# Side-chain replacements in a nanobody against dihydroorotate dehydrogenase

The target was dihydroorotate dehydrogenase from Planctomycetota.

Target sequence: MKSERVGMSQPLYKLLSKREWQQVLETQVLEGFGVDLVDGFIHLSTADQVKETARLYFSGREDLMLVSVDSSCLEDTLRWEESRAGALFPHVYGMIPMSAMLGAEKLPLGVGGEHEFAF

Starting nanobody, numbered sequentially along the chain: ELQLVESGGGLVQAGGSLTVSCAASGFIISKVNMGWSRQAPGKERELVAAIETGGKTAYADTVKGRFTISRDNAKNTLYLQMNSLKPEDTAMYYCAKIRLKRRGRYDYWGQGTQVTVSG

Folding the sequences together gives this model.
């Protein structure tokens, strides 16, 4: 993470199915899936938010990928807007190119029934 | 030349049903994300239904459970089945080709078809 001299930029995250991630690999761009299309922006999460998102909306899923996004590449399209429980969530009003993605990793379901994050 | 031609609108009683359709030419609808948007007088245009290239659908909360988006790839035609119609569904309905661009969502839509729900 060496994007800025004084930056406090942290990765932002997207939960995708393995099939959706495969489509991103083929097209080299994330243009949104599901409710992203209807809402008109791509829903992302912070590290603190993504664990709860997985628990609330992706419980029991064994097909998940955790995609990491460099927020410094999103300056003109990223907005922080109120969503779940009044908290501010990162929304991207535009596509996310592969060049903005820091990586993707399988997100396994742990023995306690919650997804296992490496952070 | 890309064209989207909506049809099937009309006057319908509250609680009724109506199907609108959209004939597309100049591109293959199964190769892009497609949707239906609507605009009521004095309101902003909203996307109410989307269908992804792989066939996955998404809906705005205001229409979920009542509206169904579908397509006939052989006829290159998009449909919106609207059931349990309410007066608040009154709007001009537009077929949309959906693509997020770097600085926002890019939609391309036709002339629209009017749906008026009375009662």
């Amino acid at each position: 993470m060496k994007s800025e001299r004084v930056g406090m930029s942290q990765p932002l995250y997207k939960l995708l199915s393995k099939r959706e991630w495969q489509q991103v690999l083929e097209t080299q761009v994330l243009e949104g899936f599901g409710v992203d299309l209807v809402d008109g922006f791509i829903h992302l999460s912070t590290a603190d938010q993504v664990k709860e998102t997985a628990r609330l909306y992706f419980s029991g899923r064994e097909d998940l990928m955790l995609v990491s996004v460099d927020s410094s590449c999103l300056e003109d399209t990223l907005r922080w807007e109120e969503s779940r429980a009044g908290a501010l969530f990162p929304h991207v009003y535009g596509m996310i190119p592969m060049s903005a993605m820091l990586g993707a990793e399988k997100l396994p379901l742990g023995v306690g029934g919650e997804h296992e994050f490496a952070f | 030349e890309l064209q989207l031609v909506e049809s099937g609108g009309g006057l319908v009683q509250a609680g009724g049903s109506l199907t609108v359709s959209c004939a597309a030419s100049g591109f293959i609808i199964s190769k892009v994300n497609m949707g239906w948007s609507r605009q009521a007088p004095g309101k902003e245009r909203e996307l109410v239904a989307a269908i992804e290239t792989g066939g996955k659908t998404a809906y705005a909360d205001t229409v979920k459970g009542r509206f169904t988006i579908s397509r006939d790839n052989a006829k290159n035609t998009l449909y919106l089945q609207m059931n349990s119609l309410k007066p608040e569904d009154t709007a001009m309905y537009y077929c949309a080709k959906i693509r997020l661009k770097r600085r926002g969502r890019y939609d391309y839509w036709g002339q629209g078809t009017q749906v008026t729900v009375s009662g």

However plausible they seem, the structures and binding effects described here were computed, not measured.

## Round 1: R103K

With R103K in CDR3, the nanobody ranked about level with the starting sequence, which remained the working design. The arginine had rested against target D76 and formed a salt bridge with it. Lysine kept the charge but found no lasting partner, while binder L100 gained contact with target G40. The salt bridge therefore appeared dispensable.

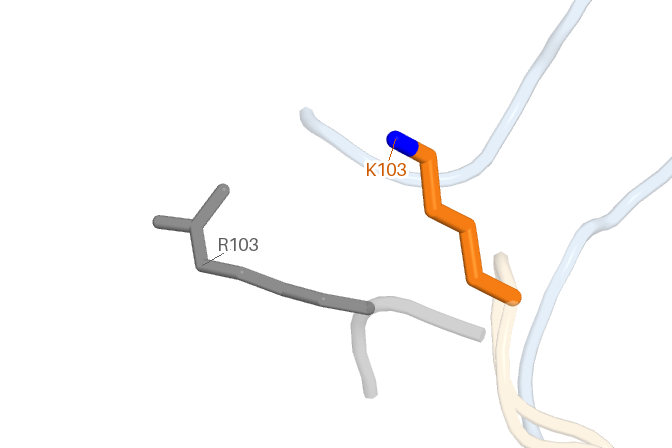
R103K is shown with the old side chain in gray and the new in orange; target residues, otherwise blue, are too distant to be drawn. These views use one predicted model apiece and draw its polar contacts as dashes; the text counts only contacts that most of the models share.

## Round 2: A50F

The CDR2 replacement A50F ranked far lower and was discarded. Alanine had set its methyl group against L37 in a target helix, whereas the variant could not be placed reliably on the target. There was probably too little room for an aromatic ring.

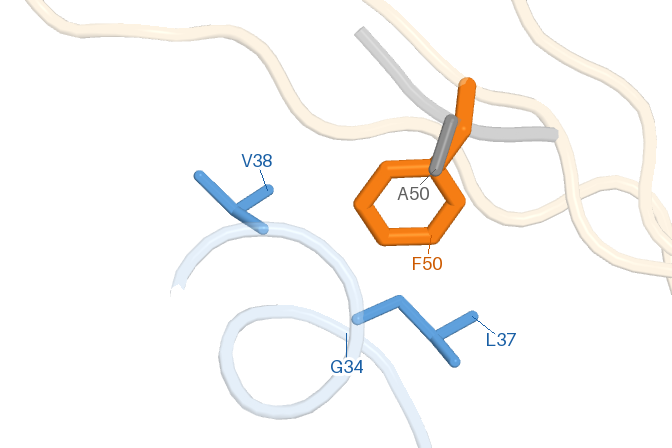
A50F is shown with target G34, L37 and V38.

## Round 3: R102K

R102K, in CDR3, left the ranking essentially unchanged and was not kept. Arginine had only brushed target T77, Y93, G94 and M95, and lysine still grazed Y93 and G94. Binder L100 gained packing against target G40, while binder K101 lost its backbone hydrogen bond to target M95. These shifts may have offset each other.

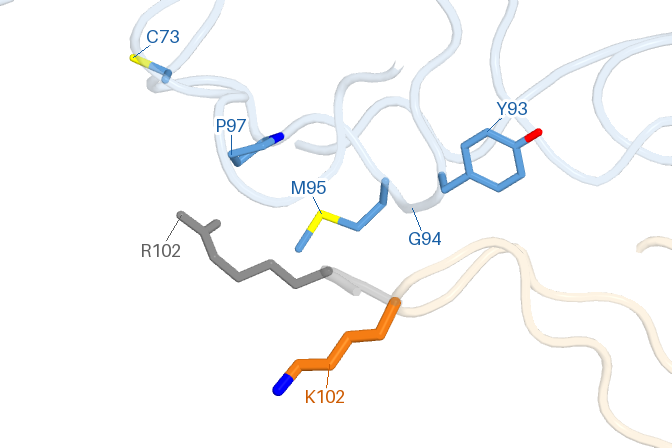
R102K appears beside target residues including Y93, G94 and M95.

## Round 4: A58W

Introducing A58W in CDR2 sent the design far lower in the ranking, and alanine stayed. It had lain against target G34, but with tryptophan no dependable binding arrangement emerged. Because glycine has no side chain, a partner can approach its backbone closely, and the bulky indole plausibly prevented that approach.

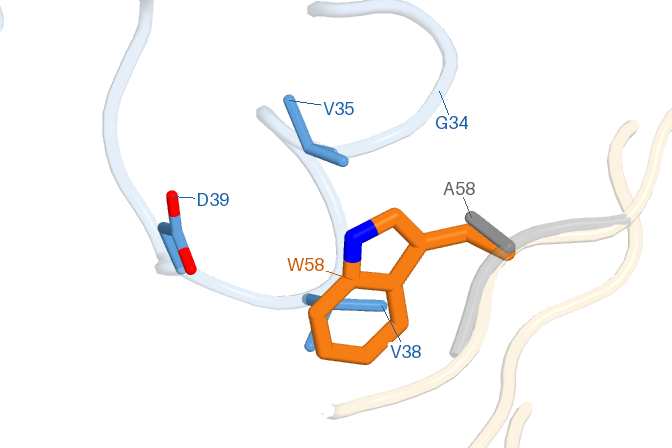
A58W is overlaid on the earlier pose, with target G34, V35, V38 and D39.

## Round 5: I98L

The CDR3 variant I98L ranked about the same as the working design and was set aside. Isoleucine had made only glancing contact with target L37, and leucine made no consistent contact. So marginal an interaction apparently contributed little.

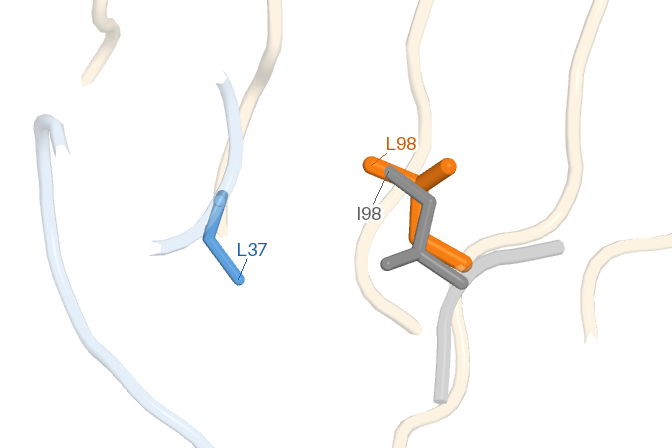
I98L is shown with target L37.

## Round 6: N33F

N33F, a replacement in CDR1, ranked lower and was dropped. Asparagine had leaned against target L37, and with phenylalanine the nanobody's placement became uncertain. A hydrophobic ring can suit a leucine neighbor, but here its size may have outweighed that chemical match.

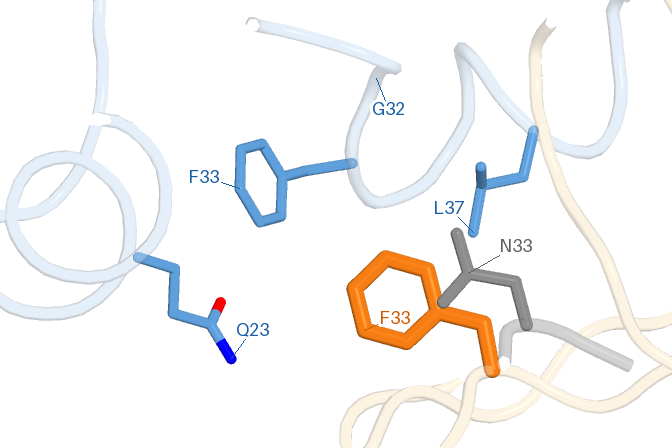
N33F appears with target Q23, G32, F33 and L37.

## Round 7: Y59T

The ranking hardly moved with Y59T in CDR2, so tyrosine was retained. Both side chains merely skimmed target V38, suggesting that the ring did little at this edge of the interface. Binder L100 picked up contact with target E31, without evident benefit.

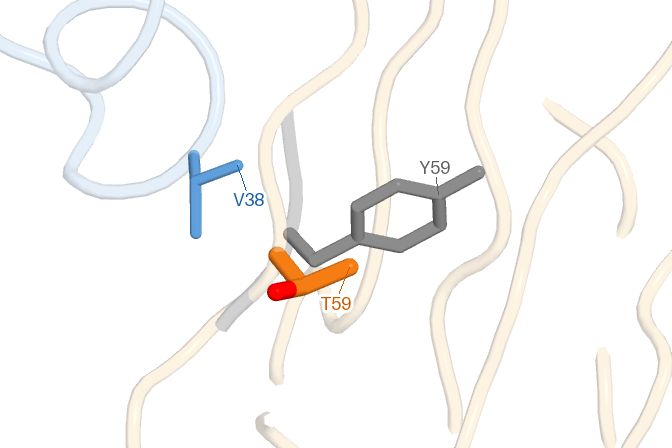
Y59T is shown beside target V38.

## Round 8: A58F

Carrying A58F in CDR2, the nanobody ranked far lower, and the working design stood. Alanine's fit against target G34 again gave way to an unreliable model of the complex. Phenylalanine is smaller than tryptophan, but both rings seemed to exceed the available space.

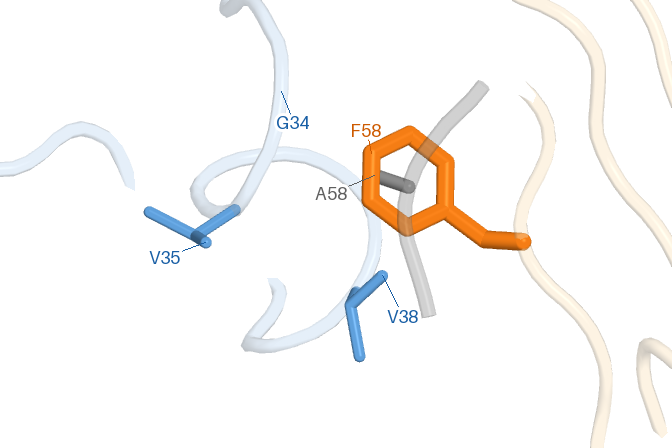
A58F is shown with target G34, V35 and V38.

## Round 9: A50M

A50M in CDR2 ranked far below the working design and was rejected. Where alanine had fitted against target L37, methionine yielded no convincing docked structure. Since a flexible chain fared poorly just as the rigid ring had, excess volume was the likeliest shared cause.

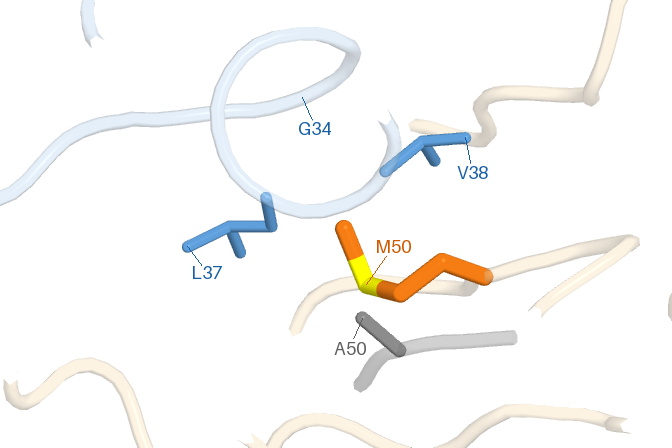
A50M appears with target G34, L37 and V38.

## Round 10: R103G

The CDR3 replacement R103G ranked higher and became the working design. Position 103 gave up its packing and salt bridge with target D76 and instead formed a backbone-to-backbone hydrogen bond with target Y93. Binder L100 gained contact with target G40 and F41, although binder K101 lost its backbone bond to target M95.

Glycine permits backbone angles that other residues resist, which may have let the loop settle more favorably. R103K had also exchanged the D76 contact for packing at G40 without ranking higher, so the new interactions with Y93 and F41 offered the more likely explanation.

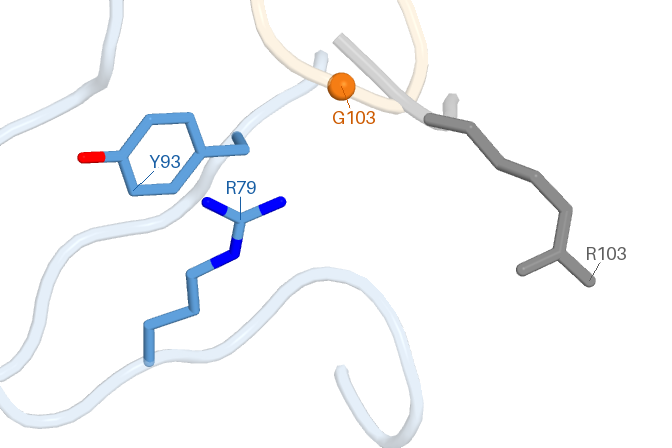
R103G is shown with the old binder laid onto the new pose, beside target R79 and Y93.

## Round 11: E52I

Adding E52I in CDR2 produced a design that ranked far lower, so glutamate was kept. It had lain against target F33 and L37 and hydrogen-bonded to the backbone of target G34, despite the nearby negative charge of target E20. Isoleucine removed the like-charge pairing, yet left the binding orientation unresolved. Its side chain cannot form hydrogen bonds, a loss that may have outweighed any relief from repulsion.

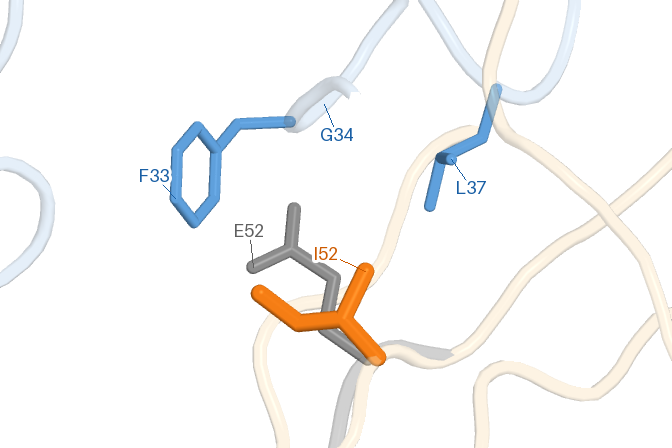
E52I is overlaid on the earlier pose, with target F33, G34 and L37.

## Round 12: G104L

With G104L in CDR3, the design ranked lower and was not carried forward. In the working design, this glycine had only lightly touched target G40 and Y93. Leucine made fuller contact with G40, but binder L100 lost its packing against target F41 and I42 while gaining target E31. The local gain seemed to come at the expense of more useful hydrophobic contacts nearby.

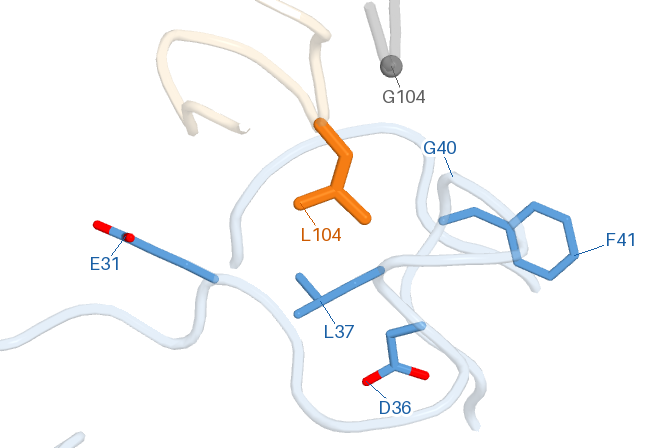
G104L is shown with the old binder laid onto the new pose, among target E31, D36, L37, G40 and F41.

## Round 13: L100M

L100M in CDR3 moved the design higher in the ranking and was carried forward with R103G. Leucine had contacted target G40, F41, I42 and G94. Methionine let go of I42, held the others and reached target E31, while binder R105 gained a hydrogen bond to the backbone of target V38. The longer, unbranched side chain may have followed the surface of these target loops better while remaining hydrophobic.

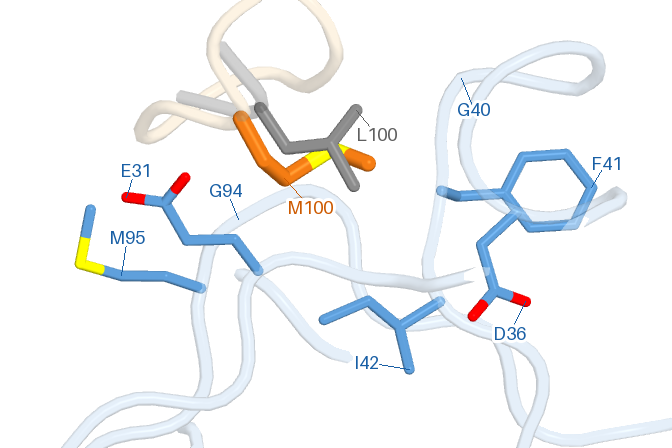
L100M appears among target residues including E31, G40, F41, I42 and G94.

## Round 14: G54S

The variant with G54S in CDR2 ranked higher, making G54S/L100M/R103G the working design. Glycine had lacked any persistent target contact, and serine came just within reach of R19 in a target helix. A small polar group is a reasonable neighbor for arginine, but so faint a contact did not explain the gain.

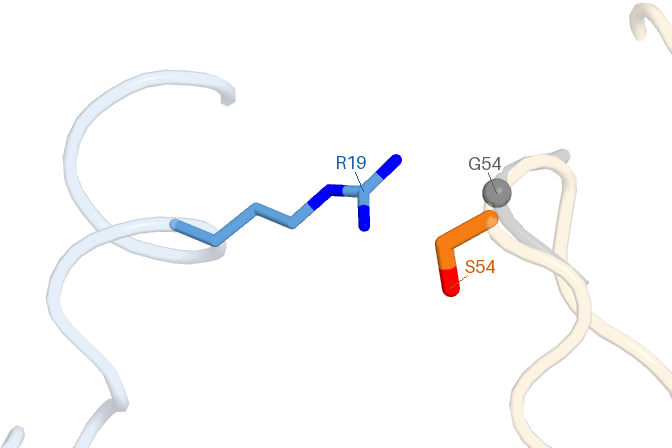
G54S is shown with target R19.

## Round 15: K101R

After K101R in CDR3, the design ranked much as before, and lysine was left in place. Either residue made only fleeting contact with target Y93 and G94. Exchanging one long, positive side chain for another apparently offered the target nothing new.

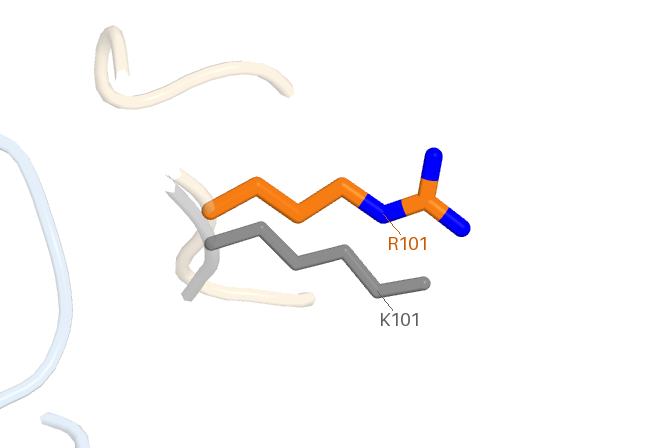
K101R is shown with no target residue near enough to be drawn.

## Round 16: E52W

The CDR2 replacement E52W ranked far lower and was not adopted. Glutamate had still been contacting target F33 and L37 and bonding to the G34 backbone, near target E20. Tryptophan, like isoleucine, gave no trustworthy arrangement of the complex. Together, these results suggested that hydrophobic bulk could not substitute for glutamate's shape and hydrogen bonding.

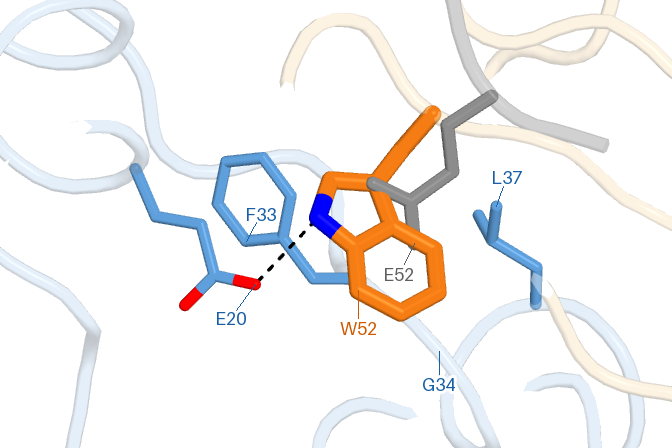
E52W appears with target E20, F33, G34 and L37.

## The final design: G54S/L100M/R103G

The best design overall, G54S/L100M/R103G, ranked far higher than the starting nanobody. Its interface was predicted with moderate confidence.

Final sequence: ELQLVESGGGLVQAGGSLTVSCAASGFIISKVNMGWSRQAPGKERELVAAIETSGKTAYADTVKGRFTISRDNAKNTLYLQMNSLKPEDTAMYYCAKIRMKRGGRYDYWGQGTQVTVSG

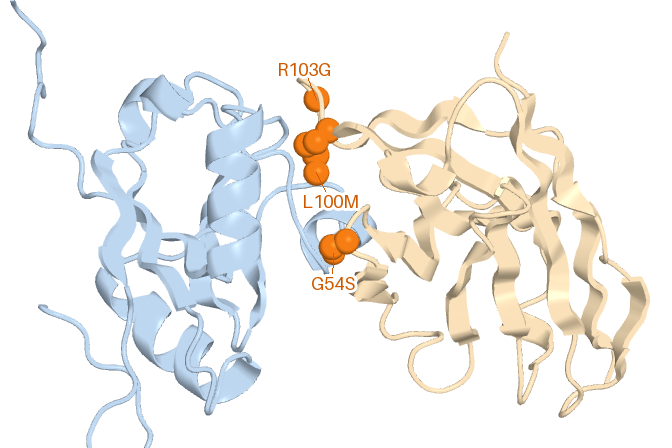
The whole final complex is shown with the target in pale blue, the binder in pale orange and the side chains changed by G54S/L100M/R103G as orange spheres.

## What the predictions favored against this target

Around target F33, G34, L37 and V38, the predictions favored a close fit with little added bulk. Binder positions 50 and 58 did best as alanine, and position 33 as asparagine. Binder E52 supplied both packing and a hydrogen bond to the target backbone. In the final model, binder K56 also formed a salt bridge with target E20, and binder framework residue L47 lay against target V38, though neither position was varied. Serine was preferred to glycine at binder position 54, for reasons the contacts left unclear.

In CDR3, the predictions favored a flexible hydrophobic methionine at 100, against target E31, G40, F41 and G94. They also favored glycine at 103, whose backbone bonded to target Y93, and glycine over leucine at 104. Binder arginines completed the modelled interface: R99 paired with target E31, R102 paired with target E75 and D76, and R105 bonded to the target backbone at L37, V38 and G40. Their importance remained uncertain, since only R102 was replaced, and that was before its salt bridges appeared.

The predictions argued against large side chains at binder positions 33, 50, 58 and 104, and against hydrophobic replacements for E52. The replacements tried at the lightly engaged positions 59, 98 and 101 made little difference. Predicted binding was best served by preserving the compact CDR2 contact surface and giving CDR3 flexible residues at 100 and 103.